Designing a minibinder against a DUF3293 protein

A tyrosine sits in a loop near the C-terminus of the target, flanked by a leucine and an arginine, offering a broad aromatic ring between a greasy neighbor and a charged one. The target is a DUF3293 domain-containing protein from a Saprospiraceae bacterium, and the binder is a helical miniprotein of 73 residues. All structures and outcomes here come from computation, and no affinity has been measured.

Target sequence: MDDSYRPIDERLLEAFRQTTYRIFDPPVEIRIGQPNAELDALLLRLSRQNWFFITAWNPGARPLSEADNRRRQRTLLDGLRREDWTVLSGESVADAGDWPPEPSYWVAGAGREAAIAWGRKFGQAAVVFGTLYRRPELLWLQ

Starting binder: SWEARVAELPPDDARKFRAALAVAPDKDEASARELIDRFMEIRRRARASEGSEEEKNQRFRQKLYDVVAELQQ

Predicted starting complex, target first:
Amino acid sequence: MDDSYRPIDERLLEAFRQTTYRIFDPPVEIRIGQPNAELDALLLRLSRQNWFFITAWNPGARPLSEADNRRRQRTLLDGLRREDWTVLSGESVADAGDWPPEPSYWVAGAGREAAIAWGRKFGQAAVVFGTLYRRPELLWLQ
Amino acid sequence: SWEARVAELPPDDARKFRAALAVAPDKDEASARELIDRFMEIRRRARASEGSEEEKNQRFRQKLYDVVAELQQ
């Protein structure tokens, strides 16, 4: 009965779609569903075809202390660096503007299944995934 | 001109070409002309191949990736 669909999921999903996912260096701004030549060029320079965008910050969109979030981010980064992937620093910035930017990582060389597994491992409601020449998509994990 | 040929492409294909050009080691007129020639031939072969539209598009994307990777060596 009460384990079915909930309205909060719709609000979170819309909020994630109304977000800019930034790579700091080189500067690239990613939007869900938007073609992106700069992102395609980055993937080509790196000889990668798949990517995802992930954070360990505030799992399930529930706030944690800054210290807890930084510890979670260190754990995430350490784990990502053990893989044969490219990892670049970035942030997500919601359009609404009243939520602080969340530190994040753009990860290339990893397929869709890896994106799902890592997002779930760090308790995230969603991750962003994409493939060279394709539009970025939001993967809902809950 | 190569710019005119790019302008005649569907928007998604024009974006793919611009991304390839952005990473190419040389961007002079002769190099860009060679790149658009290769791009158009890859596109032509993929569109003439068997399968669904998505299968043709995937072959185009993969071949284009391979060509660009070669240019960056």

The tyrosine is Y133, between L132 and R134. The site also includes a target helix bearing A37, D40, A41, L44 and R45, and the loop residues S47, R48 and Q49 that follow it. Each step alters the incumbent, meaning the best design so far, and is compared with it. The starting binder is the first incumbent, and the calculation cannot place it reliably on the target.

The first step is A19I, in the binder's second helix, and predicted binding is reduced. Isoleucine adds hydrophobic surface, but neither version has a dependable binding mode, so contacts cannot explain the difference.

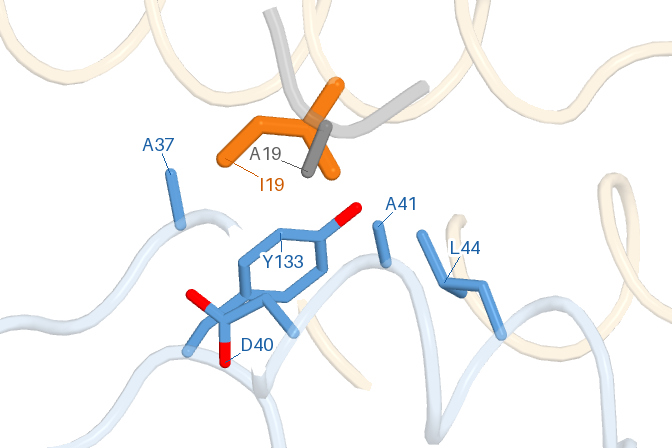
A19I near target A37, D40, A41, L44 and Y133, with the old side chain gray, the new one orange and target residues blue. Here and below, any dashes link polar atoms that lie close in one sampled model; only those that persist from model to model count as bonds in the text.

Y65A/Q72L, in the binder's fourth helix, is disfavored by the calculation. It removes an aromatic ring and replaces a polar amide with a hydrocarbon. The binder's position stays uncertain, and neither change can be singled out.

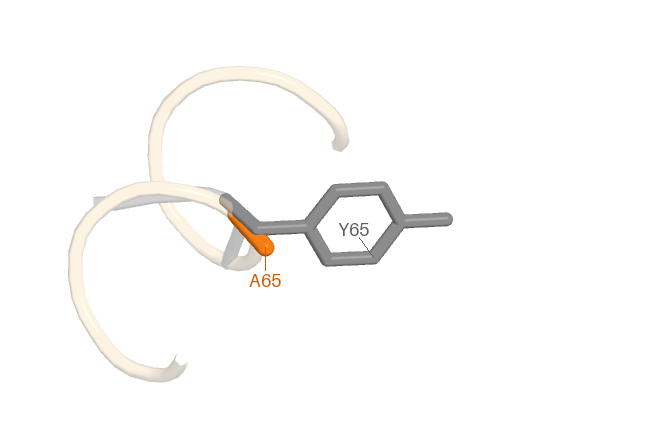
Y65A, with the old binder laid onto the new pose and no target residue close enough to draw.

With V23Q, the design is expected to be a weaker binder. A compact hydrophobic residue in the second helix becomes longer and polar, but there is still no trustworthy interface to interpret. The starting design remains the incumbent.

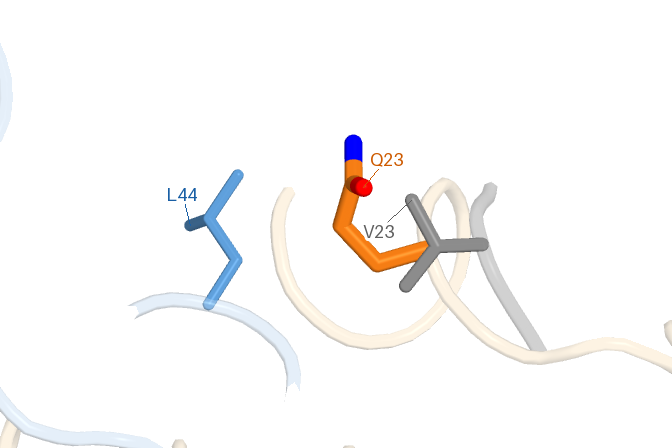
V23Q near target L44, with the old binder laid onto the new pose.

Next comes V23S/R61I, and predicted binding is greatly improved. A well-defined complex appears, with binder S23 against target A41 and L44, and binder I61, in the fourth helix, against target L132 and Y133. Replacing arginine with isoleucine plausibly suits that hydrophobic pair and removes a positive charge near target R134, although this step cannot separate the two changes. Both enter the new incumbent.

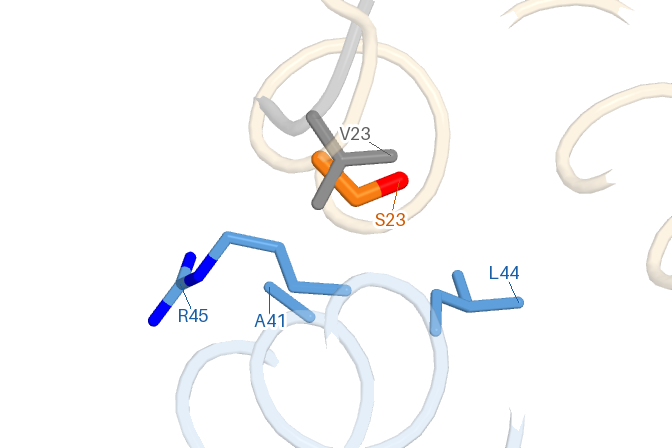
V23S beside target A41, L44 and R45.

A20V/S23F is predicted to destabilize the complex severely. In the incumbent, binder A20 only grazes target L44 and Y133, while S23 lies against A41 and L44. With both enlarged, the binder has no reliable placement. Crowding against the target helix is a reasonable guess, and both changes are dropped.

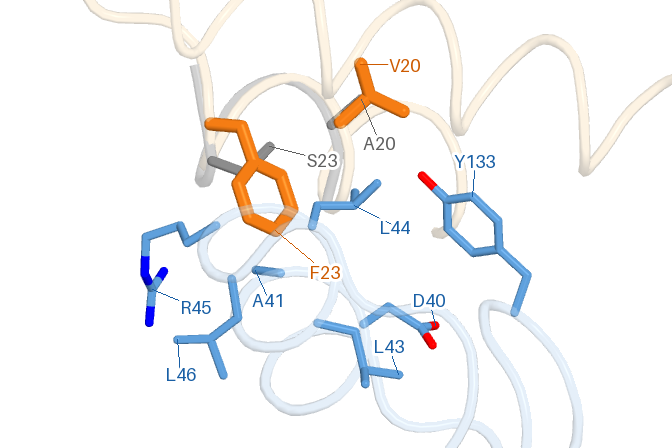
A20V/S23F laid onto the earlier pose, near target A41, L44, R45 and Y133.

For K16T, the predicted effect is strongly negative. Binder K16, in the second helix, rests against target Y133 and hydrogen-bonds to it through its own backbone. Threonine has the same backbone groups, yet the defined binding mode disappears. Its short, branched side chain may cover the tyrosine poorly or suit the helix less well.

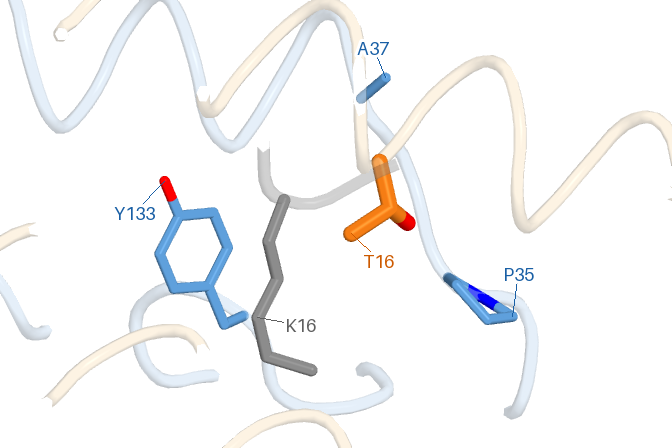
K16T with target P35, A37 and Y133.

A19I/Y65F is expected to make a stronger binder. Binder I19 meets the same target residues as the alanine did, A37, D40, A41 and Y133, presumably filling the space more fully. Binder F65 gives up the tyrosine's hydrogen bond to the backbone of target S47, but keeps contact with S47, Q49 and L132 and adds R48. Elsewhere, binder Q72 gains contact with target R45 and a hydrogen bond to S47, while binder R15 leaves target P35.

Both changes join the incumbent, and the credit cannot be divided. A19I was disfavored in the starting design, so its value may depend on having an interface to fit into.

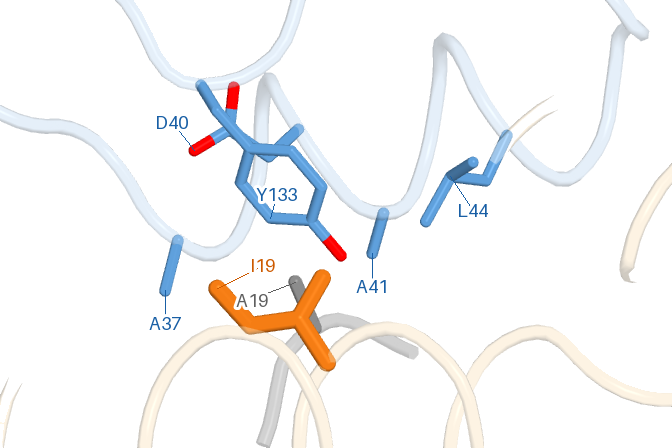
A19I among target A37, D40, A41, L44 and Y133.

K16F is heavily disfavored by the calculation. An aromatic ring might seem a natural partner for target Y133, but the lysine's contact and backbone hydrogen bond give way to an uncertain placement. As with threonine, the shape may be a poor substitute for a slender, flexible chain.

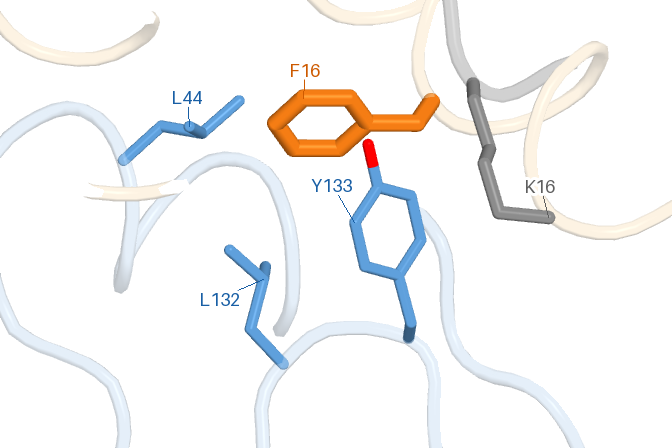
K16F with target L44, L132 and Y133.

Predicted binding is sharply reduced by I19V/Q58L. Valine shortens the side chain lying between the target helix and Y133, and leucine cannot make the hydrogen bond that binder Q58, in the fourth helix, forms with target R134. Either loss could explain why the complex is no longer well defined.

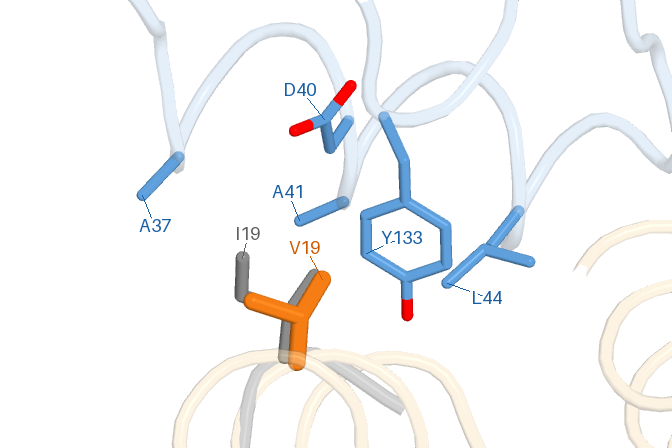
I19V laid onto the earlier pose, near target A37, D40, A41, L44 and Y133.

I19A/S23N is expected to give a much weaker binder. Alanine withdraws most of the bulk at binder position 19. Asparagine enlarges S23, which in this incumbent hydrogen-bonds to the backbone of target A41 and touches L44. No dependable binding mode survives. An earlier incumbent docked with A19, which casts some suspicion on asparagine without isolating it.

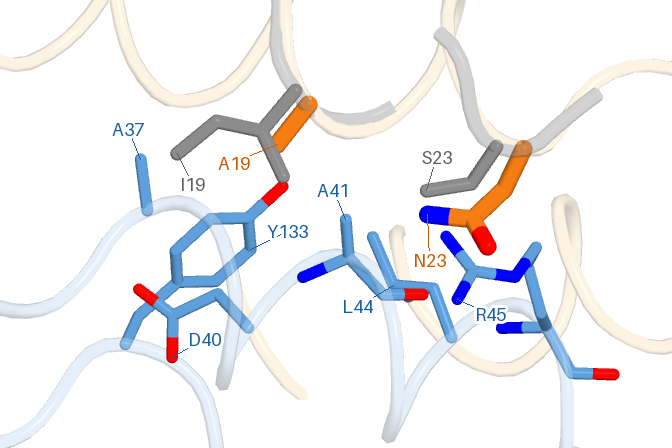
I19A/S23N laid onto the earlier pose, near target A37, D40, A41, L44, R45 and Y133.

The predicted effect of E54R/F65W is large and negative. Binder E54, in the fourth helix, forms a salt bridge with target R134, and arginine would put like charges together. Tryptophan must also fit a larger ring system where F65 meets target S47, R48, Q49 and L132. Repulsion, crowding or both could account for the loss of a reliable placement.

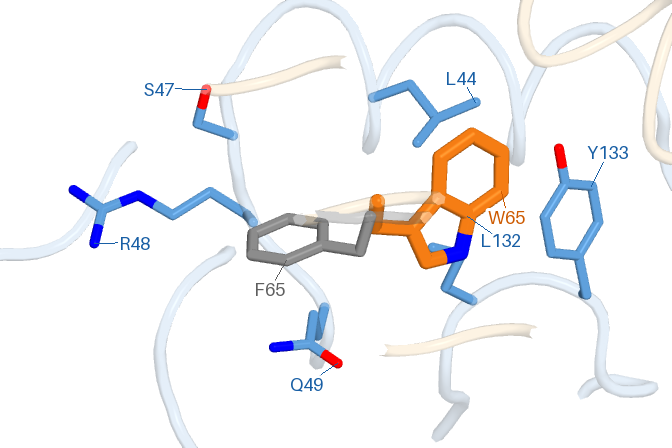
F65W laid onto the earlier pose, near target L44, S47, R48, Q49, L132 and Y133.

S23V is predicted to stabilize the complex, and it passes into the incumbent. The serine's hydrogen bond goes, as does the one between binder Q72 and target S47, but valine nestles against target A41, L44 and R45. A compact hydrophobic contact apparently outweighs those bonds. Because this restores the starting residue, it also suggests that R61I drove the earlier gain from V23S/R61I.

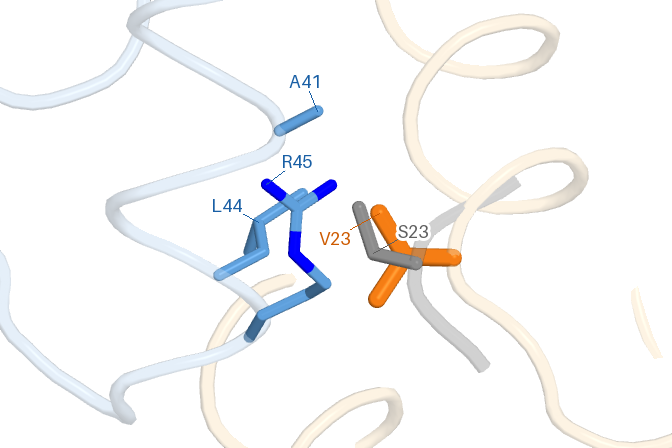
S23V against target A41, L44 and R45.

With K16E, predicted binding is essentially unchanged. Glutamate keeps both the backbone hydrogen bond and the contact with target Y133 despite the reversed charge. Taken with threonine and phenylalanine, this suggests that binder position 16 needs a flexible chain, unbranched near the backbone, more than a particular charge. The incumbent keeps K16.

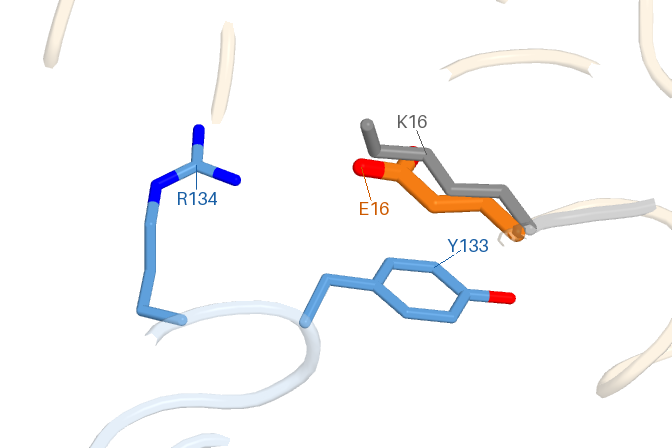
K16E with target Y133 and R134.

V23K is predicted to destabilize the complex greatly. The valine's contacts with target A41, L44 and R45 give way to an uncertain binding mode. Lysine is probably too long for this spot, and it brings a positive charge toward R45.

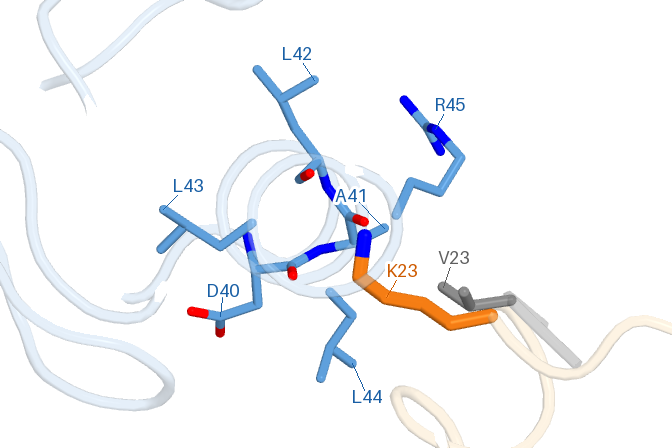
V23K laid onto the earlier pose, near target D40, A41, L44 and R45.

The predicted effect of A20V is about neutral, and the incumbent retains alanine. Either residue only brushes target L44 and Y133. This points to phenylalanine as the likelier problem in A20V/S23F, though that pair was tried on a different incumbent.

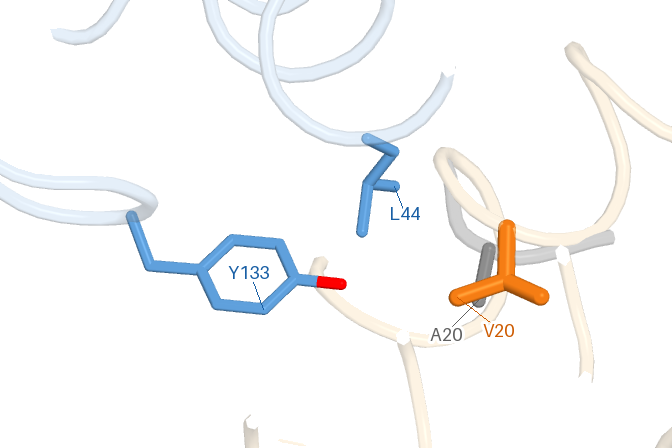
A20V near target L44 and Y133.

E54D/Q58N is neither clearly favored nor disfavored by the calculation. Binder D54 preserves the salt bridge with target R134, and N58 hydrogen-bonds to that arginine, whereas Q58 in this incumbent only skims Q49 and R134. Shortening both side chains seems tolerable when their chemistry is kept, but the added bond brings no evident gain and the pair is not adopted.

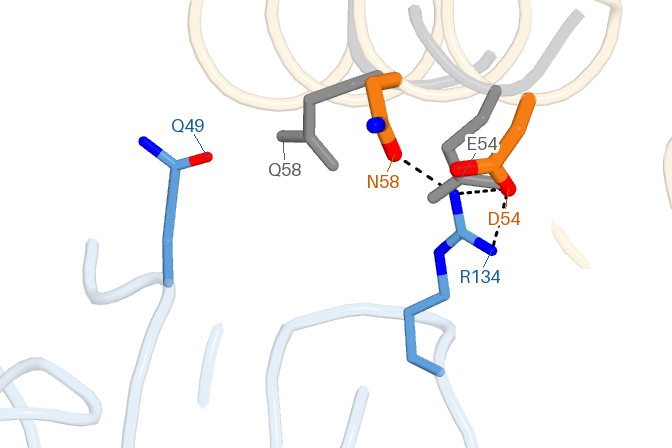
E54D/Q58N with target Q49 and R134.

F65L leaves predicted binding about the same. Leucine keeps contact with target S47, Q49 and L132 and trades R48 for L44, so an aromatic ring appears unnecessary here. The incumbent keeps F65.

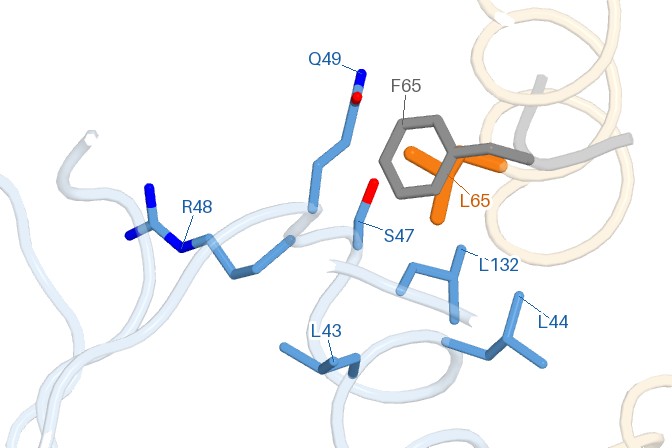
F65L among target L44, S47, R48, Q49 and L132.

The best design overall is the incumbent produced by S23V. It differs from the start by A19I/R61I/Y65F, has a confidently modelled interface and is expected to be a much stronger binder.

Final binder: SWEARVAELPPDDARKFRIALAVAPDKDEASARELIDRFMEIRRRARASEGSEEEKNQRFIQKLFDVVAELQQ

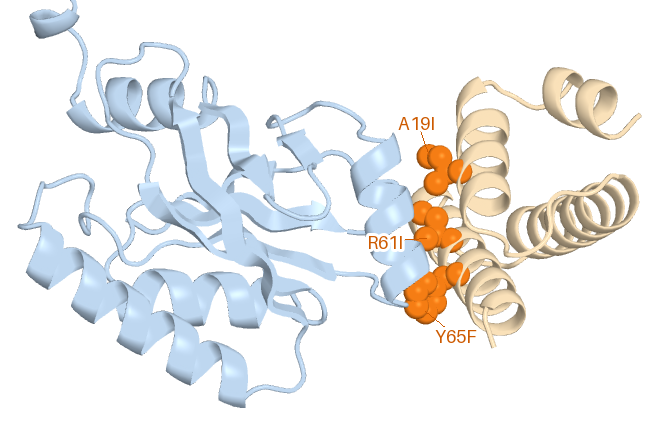
The final complex, with the target pale blue, the binder pale orange and side chains that differ from the start as orange spheres.

The predictions favor a binder that surrounds target Y133 and covers the neighboring helix with hydrophobic side chains of moderate size. Binder I61 meets L132 and Y133, L64 adds to the tyrosine contact, and I19 bridges from Y133 to A37, D40 and A41. Position 23 does best with valine against target A41, L44 and R45, with binder V68 also covering L44. Position 65 accepts phenylalanine or leucine beside target L132, and position 16 accepts lysine or glutamate along Y133.

Around this core, the modelled interface pairs an acid at binder position 54 with target R134, alongside a polar amide at 58, and binder R15 with target D40. Binder Q62 hydrogen-bonds to target Q49, and Q72 to the backbone of L44, though these bonds and the R15 pairing were never tested alone.

The predictions argue against long or bulky residues at binder position 23 and against threonine or phenylalanine at 16. On the weaker evidence of paired changes, they also discourage shrinking I19, returning arginine to 61, or placing arginine at 54, leucine at 58 or tryptophan at 65.